Client: Here is the target, an AMP-binding enzyme from Actinomycetes: MVDPETGLVSILGRLDSQVSVGGLKVDLTEVEYTVGTLRGVEAAVVVFDGAITAYLQLGERRDVARIEAELAQRLASYKRPRSVRILDQLPRTTTGKLVRDVTVLRKAAP

And the starting minibinder: QKFNLELTEGGLVFIYFGNGFIIRARKEDGKVTVVIVPEKDIGKDPENYVRKTMTKEEYEKFIKEIEKNYDELDYESAKKMLQ

Modelled complex:
């Protein structure tokens, strides 16, 4: 689905953003957008790694309890990341784009 | 390892369960502190949350048991597993 005013297609950046959780379709880009718009989240990447997993870069104010509560409120349980990892810095390519490779993300959050 | 069990110093992960609670784990000074809290209680009286500080090895064992029971686990059972 393309929003002609915003160029939304250009921000999706992946071909297979939909996954199945308990027989229900979940759009990882939708989840990533929701997580990334929470106050205090500087950047977010959401991937499927056996389960929906979110990696968050937070700003100086790290109100983790509020983020926990807001994700539970905004996402139906089947869309919600099973686990959320908090990092100081998300890995980026040499051109500054967020990396969505699971192997790279796991290494950055040992 | 579905949850990526390893934590760096200062690292933090939280896990949502379908029965309305979370587990949060944070590594500080080489040890892992695990907190278990019902979603309804997030942000309320954090000093009263169920918590345990453990070694890396104890944490890995704990989280593997949690993973095995993920779909059926409830708050009371998670508390018992932490003890």
């Amino acid at each position: 689905m393309v929003d002609p005013e915003t160029g939304l297609v250009s921000i999706l950046g992946r071909l297979d953003s939909q996954v199945s959780v308990g027989g229900l379709k979940v759009d990882l880009t939708e989840v990533e957008y929701t997580v990334g718009t929470l106050r205090g989240v500087e950047a977010a990447v959401v991937v499927f790694d056996g389960a929906i997993t979110a990696y968050l870069q937070l700003g100086e104010r790290r109100d983790v309890a509020r983020i926990e509560a807001e994700l539970a409120q905004r996402l139906a349980s089947y869309k919600r990341p099973r686990s959320v990892r908090i990092l100081d810095q998300l890995p980026r390519t040499t051109t500054g784009k967020l990396v969505r490779d699971v192997t790279v993300l796991r290494k950055a959050a040992p | 390892q579905k949850f990526n069990l390893e934590l760096t110093e200062g690292g933090l992960v939280f896990i949502y369960f379908g029965n309305g609670f979370i587990i949060r784990a944070r590594k500080e000074d080489g040890k892992v502190t695990v907190v278990i809290v019902p979603e309804k209680d997030i942000g309320k009286d954090p000093e009263n949350y169920v918590r345990k500080t453990m070694t890396k090895e104890e944490y890995e064992k704990f989280i593997k048991e949690i993973e095995k029971n993920y779909d059926e686990l409830d708050y009371e059972s998670a508390k018992k597993m932490l003890q």

How does it sit?

Consultant: All structures and outcomes here are computed, not measured. The binder's first strand pairs with the target's, with L12, F14 and Y16 making backbone hydrogen bonds to target I86, V84 and R82. Binder I22 and I42 lie against the target helix carrying E68, while R24 and E39 form salt bridges with target E68 and R80.

Client: Take E to W at position 6 and E to N at position 39. Both are loop residues: E6 has a backbone hydrogen bond to target R85, and E39 bridges to R80.

Consultant: The mutant ranks lower than the start and has no reliable pose. Losing the salt bridge may matter, but the swaps can't be separated.

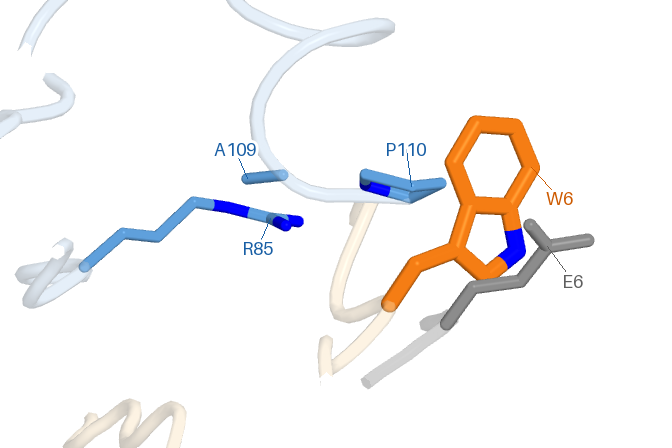
Binder W6 replaces E6 near target R85 and P110, with old side chains gray, new ones orange and the target blue. In every panel, a dashed line is a polar contact in that particular model; the text goes by what most predictions agree on, which may be fewer bonds.

Client: What about F to Y at position 14 and Y to K at position 16? F14 contacts target V64, E68 and V84; Y16 contacts E68, L71 and R80.

Consultant: That is predicted to diminish binding, and the pose is uncertain. A hydroxyl and a charge probably suit this largely nonpolar patch poorly.

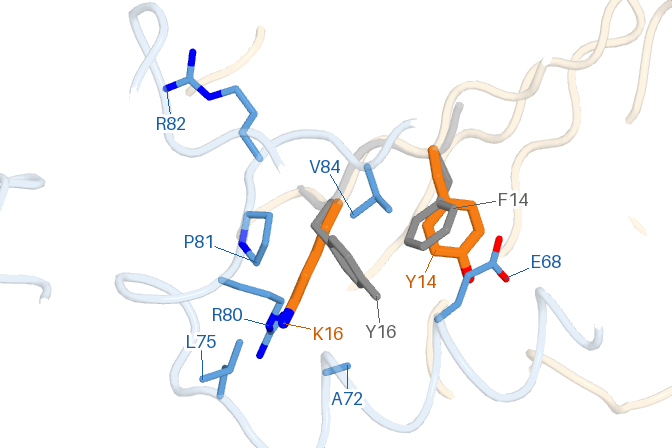
Binder Y14 and K16, overlaid on the earlier pose near target E68, R80 and V84.

Client: And F to I at position 14 with Y to F at position 16, on that same patch?

Consultant: This is expected to enhance affinity greatly, and becomes the best design so far. I14 touches target E68 and V84. F16 loses the hydrogen bond to E68's backbone but keeps L71 and R80 and gains V84, while binder E39 reaches target A72. The two hydrophobic side chains may fit better together.

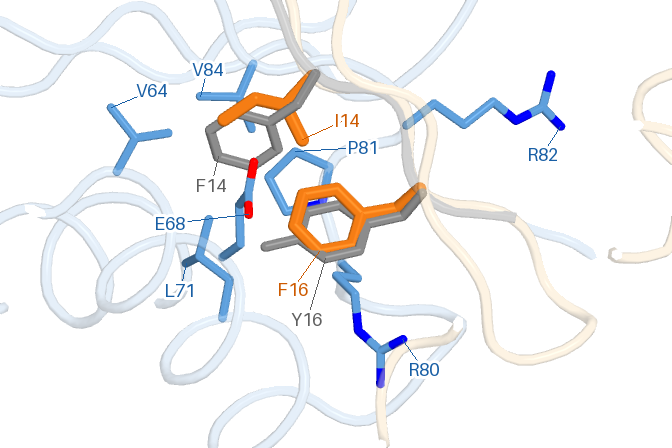
Binder I14 and F16 replace F14 and Y16 among target V64, E68, L71 and V84.

Client: Building on that, V to I at position 13 and Y to R at position 70? Strand residue V13 rests on target R85, and helix residue Y70 on R82.

Consultant: The calculation disfavors it. I13 adds target S83, and binder E67 bridges to R82, but R70 puts a positive charge beside that arginine. Repulsion may outweigh the gains.

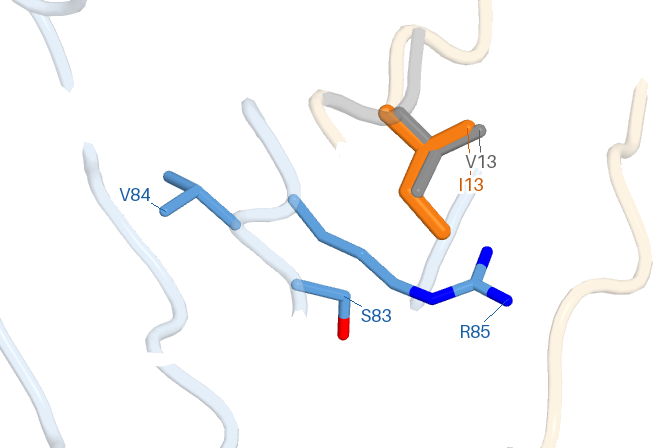
Binder I13 replaces V13 beside target S83 and R85.

Client: How about T to G at position 8 and I to V at position 15? T8, in a loop, leans on target P110, and I15 grazes R82.

Consultant: This ranks higher, so both swaps join the best design so far. G8 only brushes target P110, and V15 brushes R82 and S83. The contacts don't explain the gain, though glycine may ease the loop's turn.

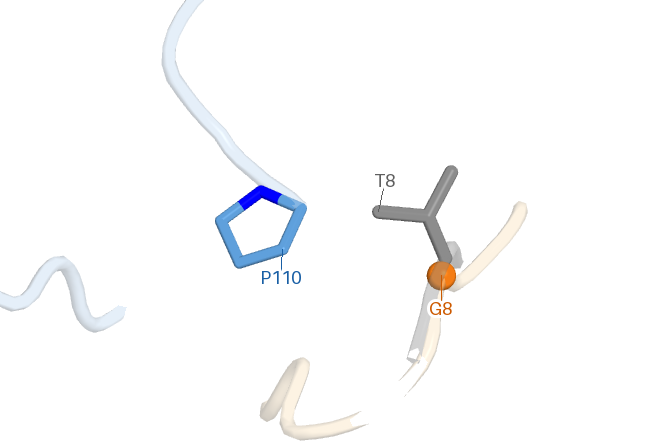
Binder G8 replaces T8 near target P110.

Client: Then Q to K at position 1 and G to A at position 8? Q1 hydrogen-bonds to target R82, and G8 hardly meets P110.

Consultant: That is computed to be highly unfavorable. A8 gains packing and a backbone hydrogen bond with target P110, but K1 has no lasting contact. The lost bond to R82 or a stiffer loop could be responsible.

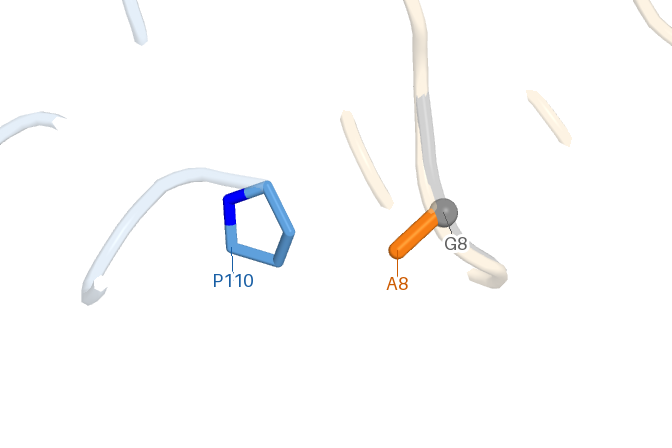
Binder A8 replaces G8 near target P110.

Client: Consider V to A at position 15 and F to W at position 16. V15 skims target R82 and S83; F16 contacts L71, R80 and V84.

Consultant: Affinity is expected to fall. A15 changes little. W16 gains target E68, A72 and P81 but loses V84, and binder E39 and I42 lose contacts with the helix. The larger ring may crowd its neighbors.

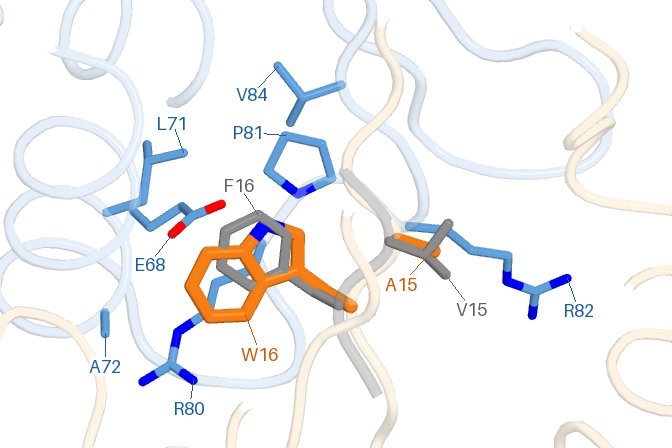
Binder W16 and A15 replace F16 and V15 near target L71, R80, R82 and V84.

Client: What of I to F at position 14 and Y to Q at position 70? Here I14 touches target V64, E68 and V84, and Y70 lies on R82.

Consultant: It ranks lower than the best design so far. F14 adds target L71, but binder F16 loses V84, and Q70 scarcely reaches R82. Two rings may compete for room, or the arginine may miss its aromatic partner.

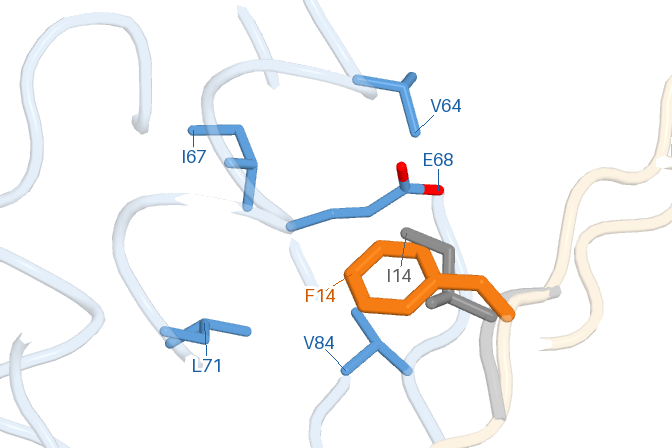
Binder F14 replaces I14 among target V64, E68, L71 and V84.

Client: On the second strand, R to E at position 24 and R to Q at position 26? R24 bridges to target E68; R26 has no stable contact.

Consultant: The pair is predicted to diminish binding sharply. Q26 stays out of contact, while E24 faces target E68 with the same charge. Turning attraction into repulsion is the likely cause.

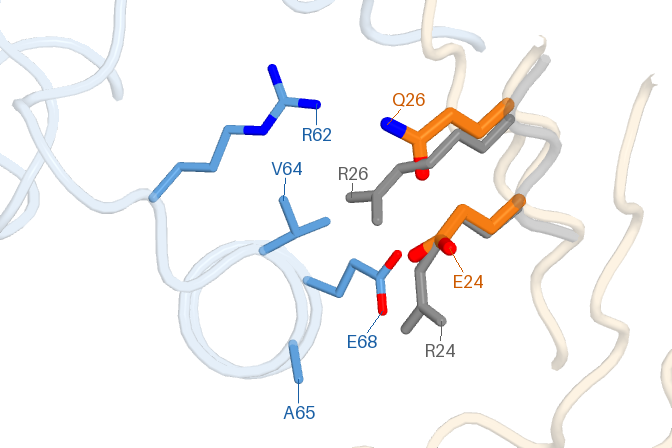
Binder E24 and Q26 replace R24 and R26, with target V64, A65 and E68 shown.

Client: Suppose I to K at position 22 and I to Y at position 42. I22 rests on target E68, and loop residue I42 on A65, E68 and A69.

Consultant: The calculation strongly disfavors that, although K22 bridges to target E68. Y42 shifts to A69 and A72, and binder E39 loses A72. A new charge pair apparently can't replace close aliphatic packing on this helix.

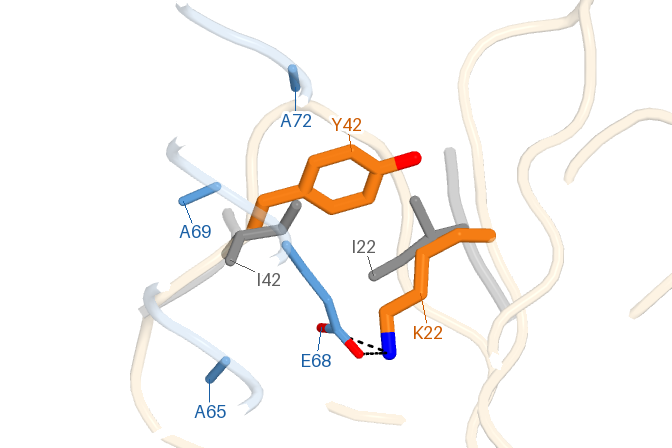
Binder K22 and Y42 replace I22 and I42 along target A65, E68, A69 and A72.

Client: And E to T at position 6 with R to S at position 24? E6's backbone bonds to target R85, and R24 pairs with E68.

Consultant: That mutant ranks far lower. T6 keeps the backbone bond, but S24 hardly reaches target E68, and binder F16 loses V84. The missing salt bridge is the likelier cause.

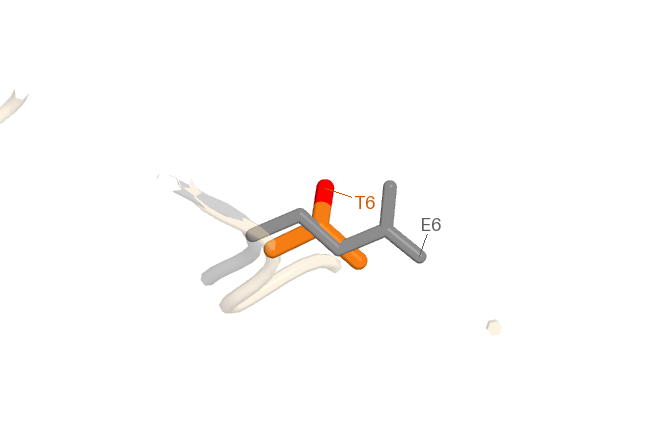
Binder T6 replaces E6, with no target residue near enough to draw.

Client: What about I to F at position 14 with R to N at position 24? I14 sits on target V64, E68 and V84, and R24 holds E68.

Consultant: A large drop in affinity is expected, with no dependable pose. F14 has a pose in other designs, which suggests that losing the arginine matters.

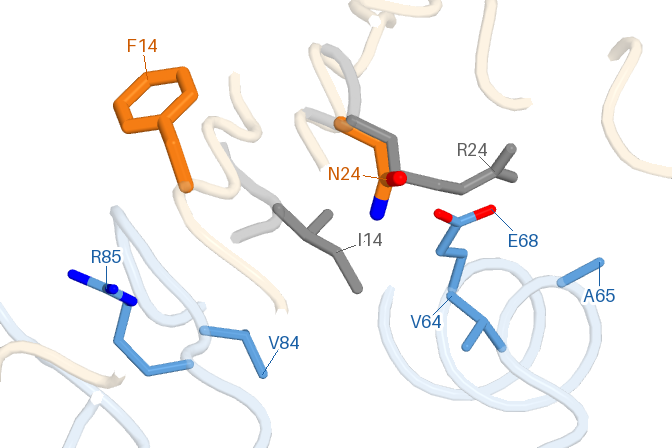
Binder F14 and N24, overlaid on the earlier pose near target V64, E68 and V84.

Client: In the opening loop, L to M at position 5 and E to S at position 9? They just graze target S83 and P110, respectively.

Consultant: This is computed to be very unfavorable. M5 makes no consistent contact. S9 hydrogen-bonds to the backbones of target D88 and A109, yet binder I14 and F16 both lose V84. The loop's new hold may disturb the central packing.

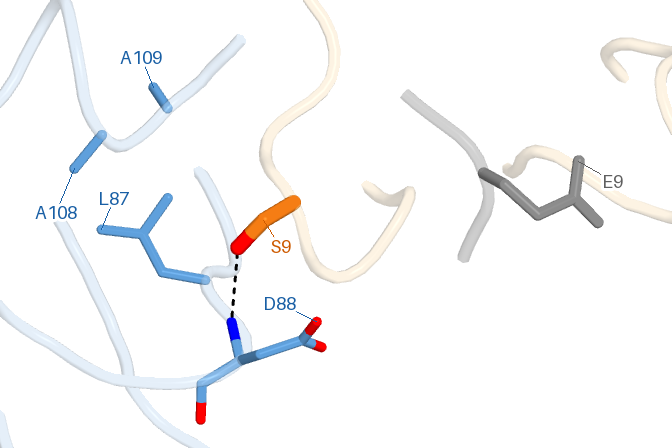
Binder S9 near target D88 and A109, with the old binder and its E9 overlaid on the new pose.

Client: How about L to M at position 12 and I to Y at position 14? L12 pairs with and leans on target I86; I14 covers V64, E68 and V84.

Consultant: It ranks much lower, and no trustworthy pose emerges. Both mutants with Y14 lack one, so a hydroxyl may be unwelcome there, though neither isolates it.

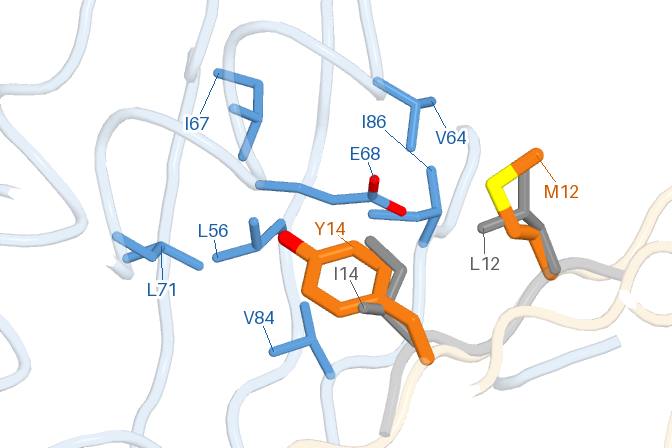
Binder M12 and Y14 replace L12 and I14 near target V64, V84 and I86.

Client: Take I to A at position 22 and E to N at position 39. I22 touches target E68; E39 touches A72 and bridges to R80.

Consultant: Binding is predicted to diminish. A22 nearly loses target E68, and N39 keeps A72 without the salt bridge. Reduced packing and lost charge pairing could both contribute.

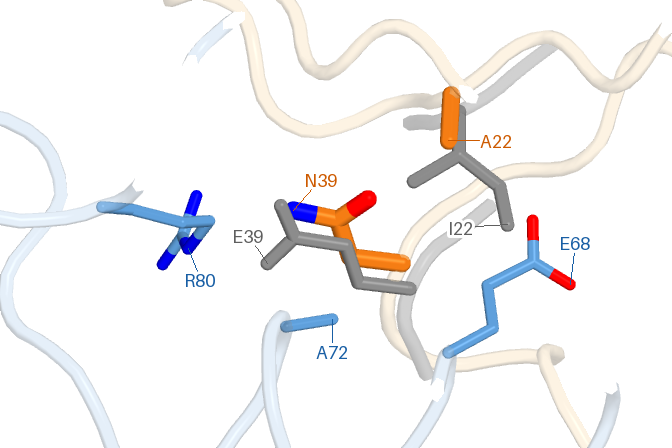
Binder A22 and N39 replace I22 and E39 near target E68, A72 and R80.

Client: And L to Y at position 7 with E to K at position 39? Loop residue L7 skims target R85 and P110, while E39 meets A72 and R80.

Consultant: The calculation disfavors this heavily, and the binder sits differently. Y7 contacts target L58 and I86, and K39 bridges to E68 instead of R80. The reversed charge may help drive the shift.

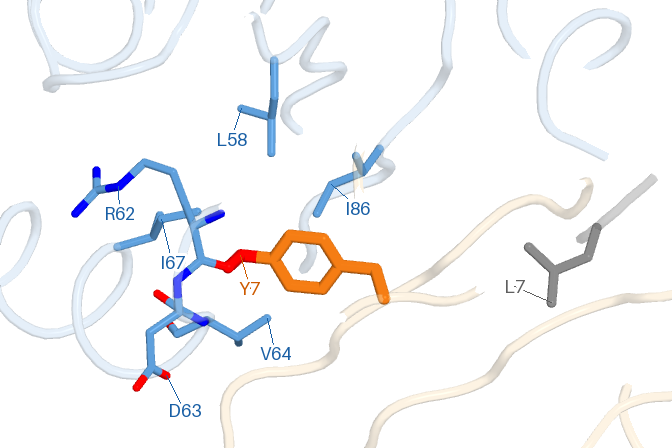
Binder Y7 near target L58 and I86, with the old binder and its L7 overlaid on the new pose.

Client: What about I to W at position 42 and Y to I at position 70? I42 lies on target A65, E68 and A69, and Y70 on R82.

Consultant: That is expected to reduce affinity markedly, and the pose is unresolved. Tryptophan may be too bulky against the helix, and R82 again loses an aromatic partner.

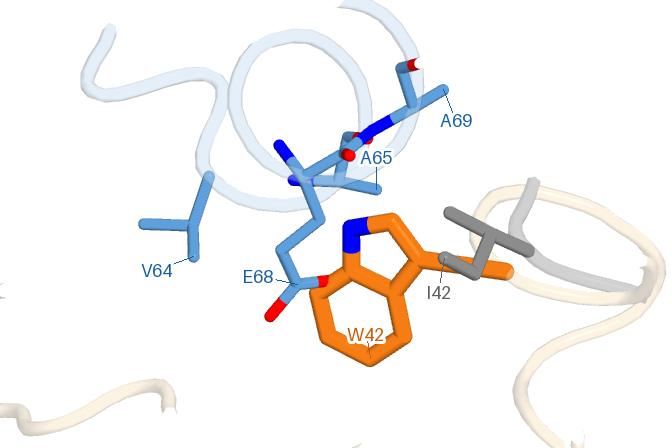
Binder W42, overlaid on the earlier pose beside target A65, E68 and A69.

Client: Which design is best overall?

Consultant: The one with G8, I14, V15 and F16. It ranks far higher than the start, with a confidently predicted interface: QKFNLELGEGGLVIVFFGNGFIIRARKEDGKVTVVIVPEKDIGKDPENYVRKTMTKEEYEKFIKEIEKNYDELDYESAKKMLQ

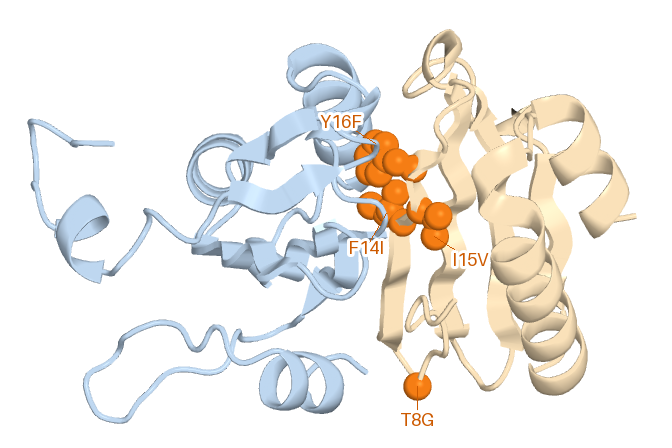
The final complex, target pale blue and binder pale orange, with side chains changed from the start as orange spheres.

Client: So what does this target want?

Consultant: The predictions favor a strand pairing with target R82, V84 and I86, with leucine at binder position 12, isoleucine at 14 and phenylalanine at 16 covering the nonpolar patch. They favor isoleucines at 22 and 42 against the helix, arginine at 24 for target E68, glutamate at 39 for R80, tyrosine at 70 over R82, and glycine at 8 alongside valine at 15. They disfavor polar or oversized side chains at 14 and 16, large rings at 42, and like charges facing target E68 or R82. Since the swaps come in pairs, each individual preference remains an inference.